The target is a pectinesterase inhibitor domain-containing protein.

Target sequence: MSSPHLIVPTCRNLLPAMQIRSVLPALLFLLPVASMASEAMMYGFVYQCEADEINRVMVETCTSRFPGLSKEADVALAAWRGRNLAKANAARKACANELSAAAEHVSASDLEAARKRMADIKAEIFSNFEAEIRKQGKAPCHEILKQLQTATGPLEIH

Starting minibinder: ELLSDEIIDKYAPEFEKILKKIGMTLEELKKLAREGRIDEVFERIKNNFFLTMSWGMLLFKIYKEH

Predicted starting complex, target first:
Amino acid sequence: MSSPHLIVPTCRNLLPAMQIRSVLPALLFLLPVASMASEAMMYGFVYQCEADEINRVMVETCTSRFPGLSKEADVALAAWRGRNLAKANAARKACANELSAAAEHVSASDLEAARKRMADIKAEIFSNFEAEIRKQGKAPCHEILKQLQTATGPLEIH
Amino acid sequence: ELLSDEIIDKYAPEFEKILKKIGMTLEELKKLAREGRIDEVFERIKNNFFLTMSWGMLLFKIYKEH
Repeated sequence: MSSPHLIVPTCRNLLPAMQIRSVLPALLFLLPVASMASEAMMYGFVYQCEADEINRVMVETCTSRFPGLSKEADVALAAWRGRNLAKANAARKACANELSAAAEHVSASDLEAARKRMADIKAEIFSNFEAEIRKQGKAPCHEILKQLQTATGPLEIH
Repeated sequence: ELLSDEIIDKYAPEFEKILKKIGMTLEELKKLAREGRIDEVFERIKNNFFLTMSWGMLLFKIYKEH
């Protein structure tokens, strides 16, 4: 039994390894936060999972505060979506599947804590952006619209 | 631990793009990483959406590749 056991000792890891791109990033939210590298990766994960919503809300925040940006914002978001929307939708779906898979291996309270932490990160992203606008006026909005149109920038989905 | 000197050197151009916006050198990043103080980088950029996404996506990319 040792050979088959050693080959399949962690069936979850073997099966998710066939779809490895999204395997277990959701479990980062279950780690005790010992490292801020881990927290920063969680921001990257939340953006990957919810990029279209996050960018839409950022654009709406900008156009609500500065209506004169509306046409530039529409162009920028459309450009980003033209390059990224299919990948962003696939990533959103993969993230949802990953959380469902994790639910089979963790307590309901741990899963709830992970979901809350993801939601808190997203809320913090929006709150920090609003604070930037309050401090700097339009400048954060101009930068986001520029980056939405930048095919090699940090807002691209991979 | 994600950020060894070797990993930082491997992704040096990407790290330098972010670090120059906060006035930090690659060697300062290496020092912080060796001292377990990477959180200080994130805290300095956390209130800037663009820098936060740049940093988070880079670290996530490195995590996936290593």

All structures here are computed rather than measured, so every effect on binding is a prediction.

What happens with G56L, in the binder's fourth helix? The calculation strongly disfavors it. Glycine only grazes target A40, M41 and G44, and with leucine no reliable bound arrangement emerges. The helices probably sit too close here to admit a bulky side chain. The starting design is kept.

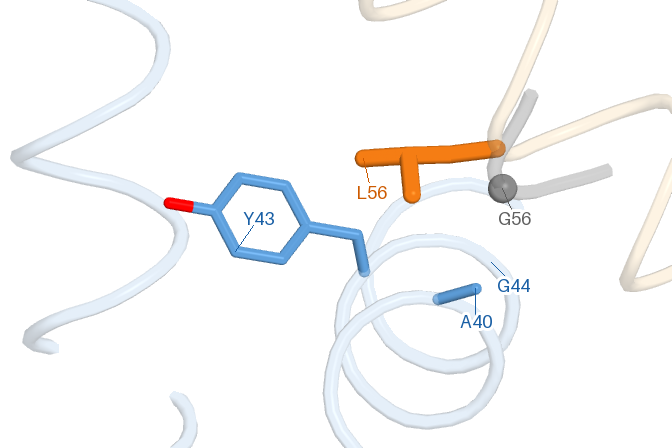
G56L near target A40, Y43 and G44, with the old side chain gray, the new one orange and target residues blue. These views use one predicted model apiece and draw its polar contacts as dashes; some don't hold up in repeat predictions, and the text doesn't count them.

How does F60V, a turn along the same helix, fare? It is strongly favored and becomes the best design so far. Phenylalanine rests against target P25 and F45, while valine meets G44 and F45. Binder L59 gains contact with target A40 and M41, although binder N48 loses a backbone hydrogen bond to target E132. A smaller hydrophobic group may let the helix settle closer.

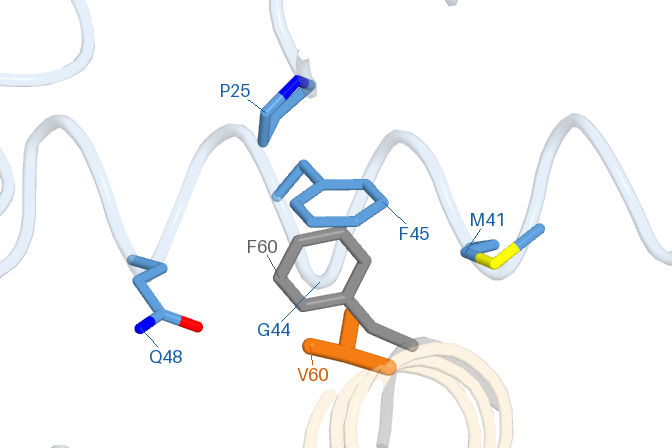
F60V with target P25, M41, G44, F45 and Q48.

What about I38V and F42L, in the third helix, together with F49S in the fourth? The calculation shows no preference, and none is kept. V38 loses contact with target A37, and L42 with target Y43. S49 gives up hydrophobic contacts but hydrogen-bonds to the backbone of target I125 and F129. Gains and losses may cancel, though this round cannot separate them.

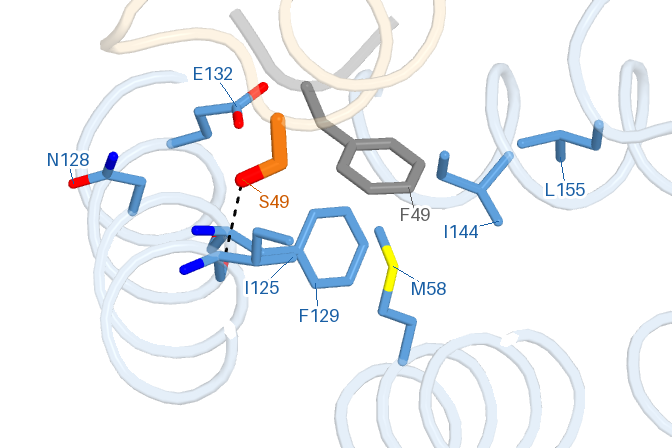
F49S with target M58, I125, F129, E132, I144 and L155.

And F49S alone? It is favored and is carried forward. Phenylalanine lies against target M58, I125, I144 and L155. Serine instead nestles against I125 and F129, hydrogen-bonding to their backbone, and retains the backbone bond to target E132. Binder M53 now reaches target M58, and binder F50 reaches L155. A small polar residue seems to suit this spot, with its neighbors covering some of the vacated surface.

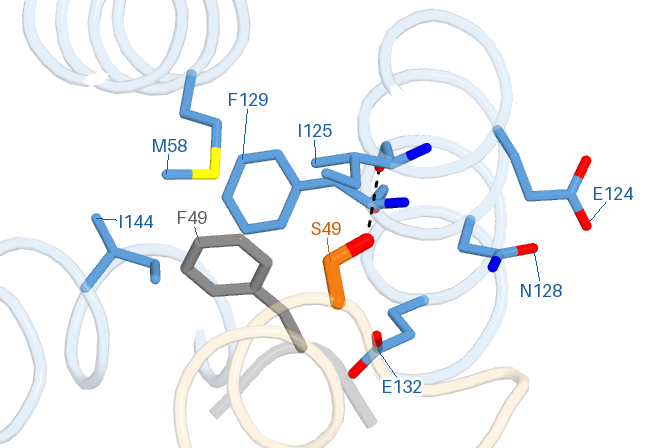
F49S with target M58, I125, N128, F129 and E132.

What does F42L do by itself? The calculation disfavors it, so F42 stays. The ring spans target M36, E39, A40 and Y43, whereas leucine reaches only E39 and A40. This patch appears to reward a broad side chain, and the loss may have masked serine's benefit in the earlier combination.

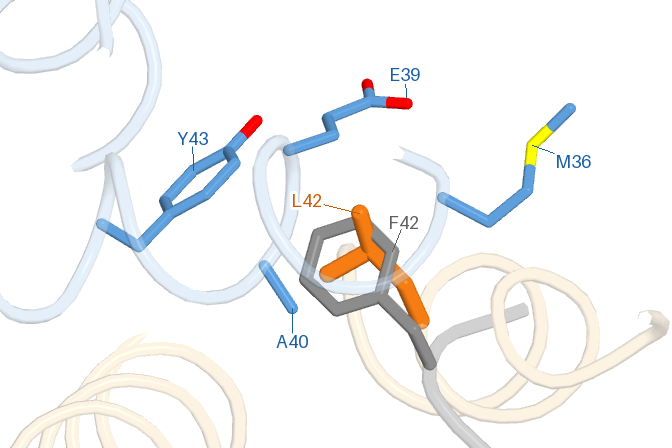
F42L with target M36, E39, A40 and Y43.

How do D39Y, F42Y and E43F, all in the third helix, fare together? They are heavily disfavored and are dropped. Y39 touches target M36 as aspartate did, and F43 turns a glancing contact with M36 into a steady one. Y42 loses target Y43. Three aromatic residues may crowd the same methionine, but no single mutation can be blamed.

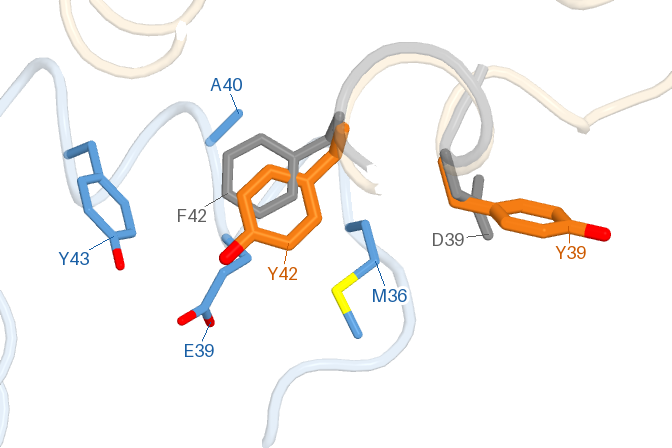
F42Y and D39Y with target M36, E39, A40 and Y43.

What comes of N48D, in the loop before the fourth helix? It is disfavored, and N48 stays. Neutral asparagine rests against target E132, while aspartate puts a negative charge beside that glutamate. Repulsion is the likely cost.

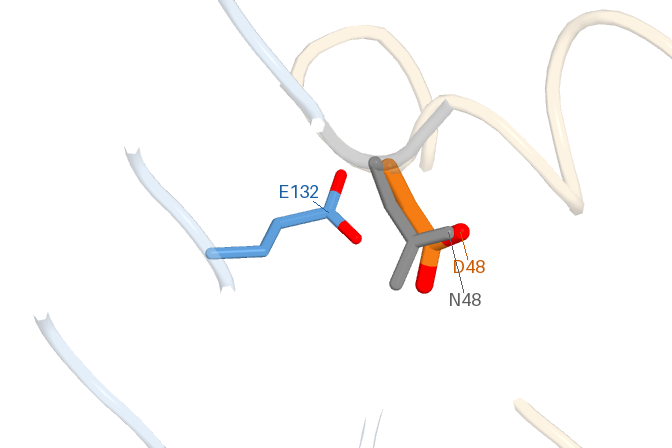
N48D beside target E132.

How does the calculation treat K64E, near the binder's C-terminus? It is indifferent, and lysine is retained. Lysine only brushes target R21 and Q48, and glutamate only brushes P25 and Q48. With so little contact, reversing the charge seems to matter little.

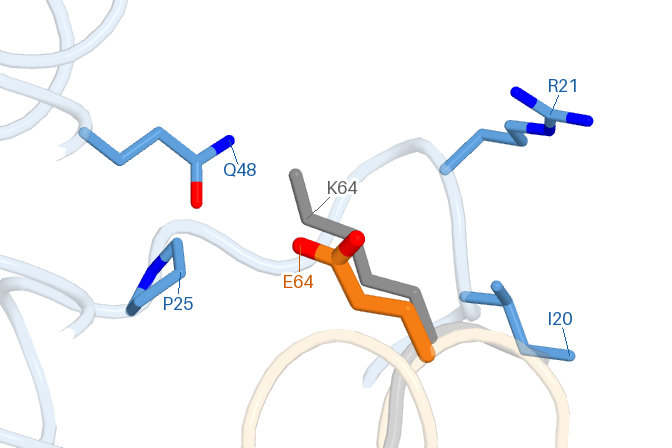
K64E near target I20, R21, P25 and Q48.

What is the effect of F50H, early in the fourth helix? It is strongly disfavored and is discarded. Phenylalanine fits against target I144, Q147, P154 and L155. Histidine touches E143 and I144 but loses the other three. The smaller, more polar ring is probably a poor match for this largely hydrophobic patch.

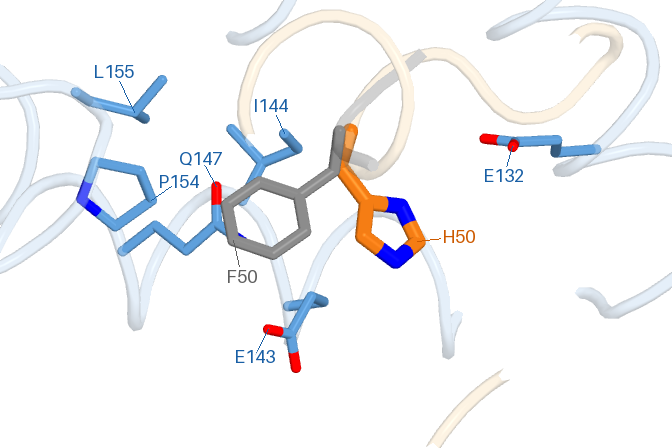
F50H with target E143, I144, Q147, P154 and L155.

How does S49V compare with the best design so far? The calculation disfavors it by a wide margin, so serine remains. Valine touches target I125, N128, F129 and E132, but has no hydroxyl and loses serine's bonds to the I125 and F129 backbone. Binder K46 also loses its backbone bond to target N128. A branched, nonpolar group appears ill suited to a site so near the target's main chain.

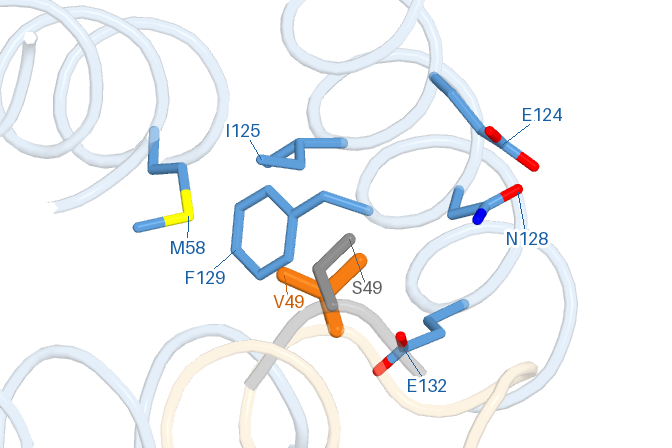
S49V with target I125, N128, F129 and E132.

What about M57R, midway along the fourth helix? It is sharply disfavored and is not kept. Methionine lies against target G44, Y47 and Q48. Arginine keeps the first two contacts and hydrogen-bonds to Q48 and the backbone of target E156. These contacts do not explain the result, though confining a long, charged side chain may cost more than the bonds repay.

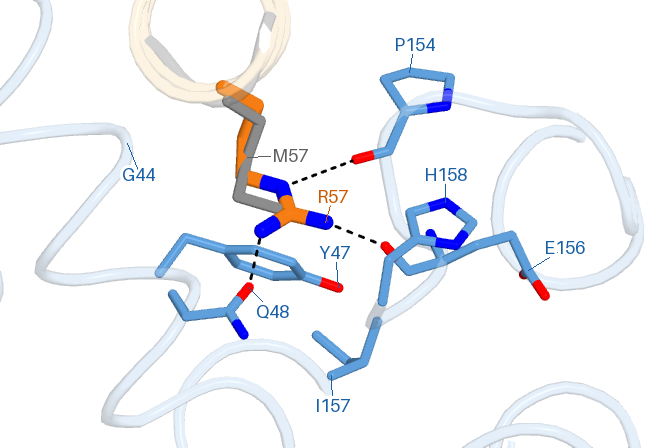
M57R with target G44, Y47, Q48 and E156.

Where does V60L lead? It is neither favored nor disfavored, and valine stays. Valine touches target M41, G44 and F45, while leucine touches P25 and F45. The original phenylalanine had those same two partners, so its disadvantage may lie in the ring's bulk or shape rather than in what it touches.

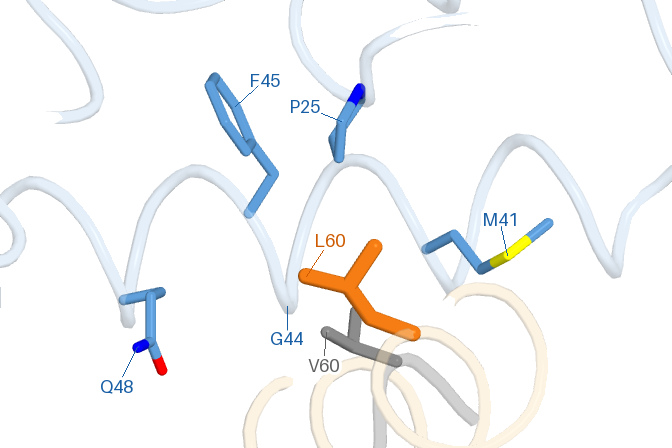
V60L with target P25, M41, G44 and F45.

What happens when R34K, in the second helix, joins N48D and M57N? The set is favored, and all three enter the best design so far. Position 34 has no lasting target contact either way, and D48 again sits near the like charge of target E132. N57 loses target G44, keeps Y47, and hydrogen-bonds to Q48 and the backbone of P154 and E156. Binder S49 loses its bonds to the target I125 and F129 backbone but gains contact with N128. Since N48D alone is disfavored, N57 is a plausible source of the gain, but it is never tested alone.

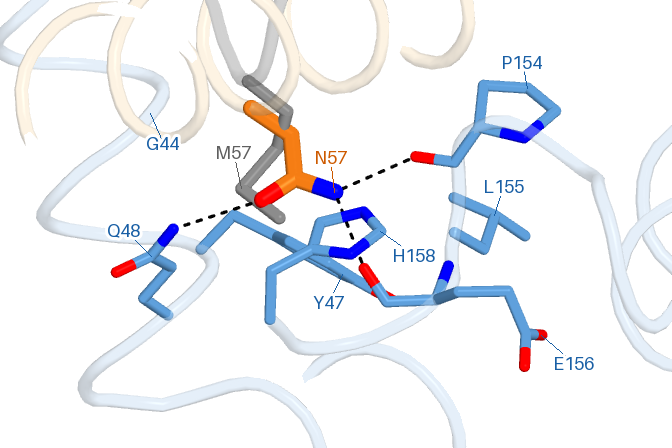
M57N with target Y47, Q48, P154 and E156.

How do F42K, the loop mutation N47S and S49F fare together? The calculation strongly disfavors them, and all are dropped. K42 loses the whole patch from target M36 to Y43, while position 47 stays marginal. F49 reaches target M58 but loses serine's hydrogen bonds to E132, and binder F50 slips off target P154 and L155. This agrees with the single mutations at 42 and 49, though the cost cannot be apportioned.

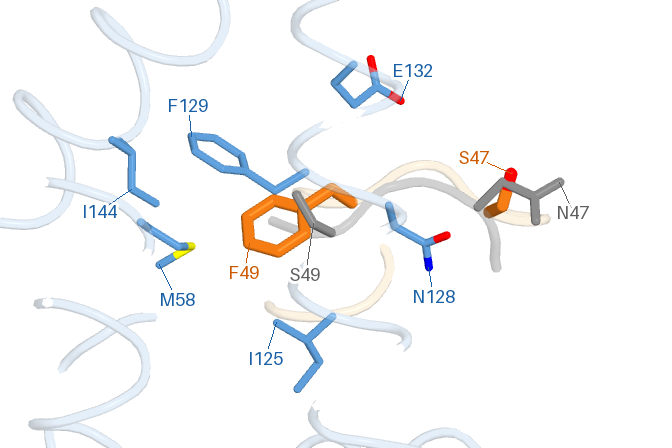
S49F and N47S with target M58, I125, N128, F129 and E132.

What of F42M, N47E and N57D? They are strongly disfavored and are set aside. The model finds no dependable complex, so the new contacts are unknown. Methionine removes the ring that covers target M36 and Y43, and glutamate adds negative charge near target E132. Aspartate lacks the amide donor that asparagine can offer the target's backbone at P154 and E156. Any of these could contribute.

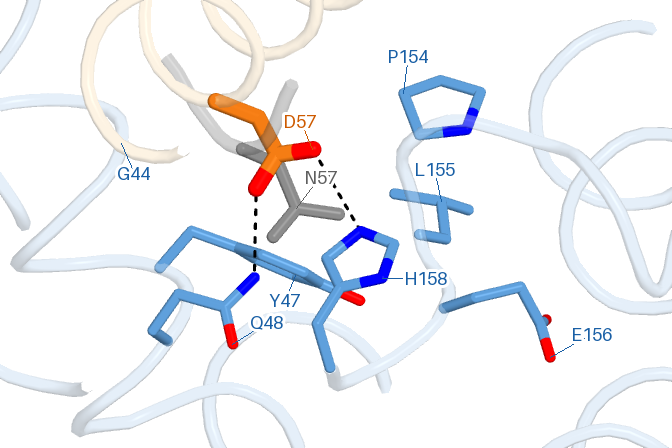
N57D with target Y47, Q48, P154 and E156.

What does K21V do in the first helix? The calculation leans neither way, and lysine is kept. Its salt bridge to target E143 disappears, and valine makes no lasting target contact. The bridge apparently adds little, perhaps because water competes for both charges.

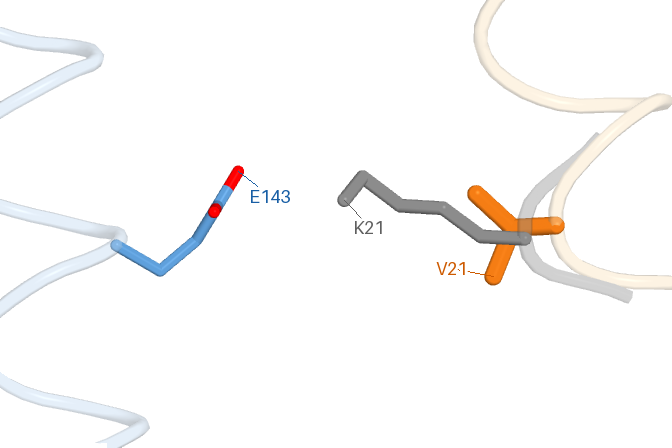
K21V near target E143.

The best design overall carries R34K, N48D, F49S, M57N and F60V. It is strongly favored over the start, and its interface is predicted with confidence.

Final sequence: ELLSDEIIDKYAPEFEKILKKIGMTLEELKKLAKEGRIDEVFERIKNDSFLTMSWGNLLVKIYKEH

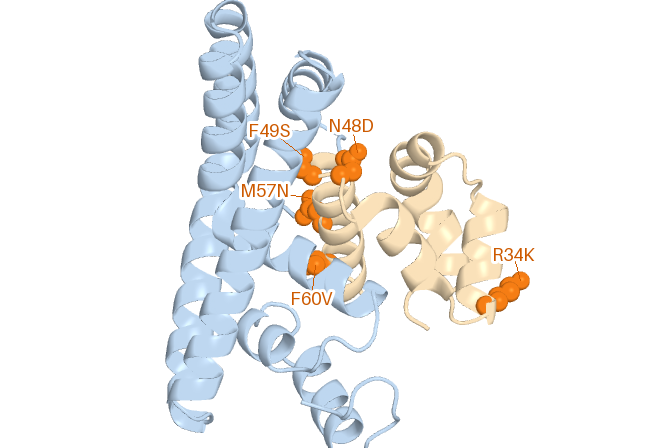
The final complex, with the target pale blue, the binder pale orange and the side chains that differ from the start as orange spheres.

What, then, does this target want from a binder? The predictions favor an interface carried by the fourth helix, with support from the third. They favor phenylalanine at binder position 42, across target M36 to Y43, and at 50, against target I144, P154 and L155. Binder M53, never varied, covers target Y47, M58 and I125.

Elsewhere, the predictions favor compact side chains at binder positions: serine at 49 near target E132, glycine at 56, and valine or leucine at 60 against target F45. Asparagine at 57, linking target Q48 to the P154 and E156 backbone, is promising but supported only in combination.

The calculation argues against leucine at 56, arginine at 57, and valine or phenylalanine at 49. It also disfavors negative charge beside target E132 when introduced alone, even though D48 survives in the final design. The charges at binder positions 21 and 64 appear to matter little.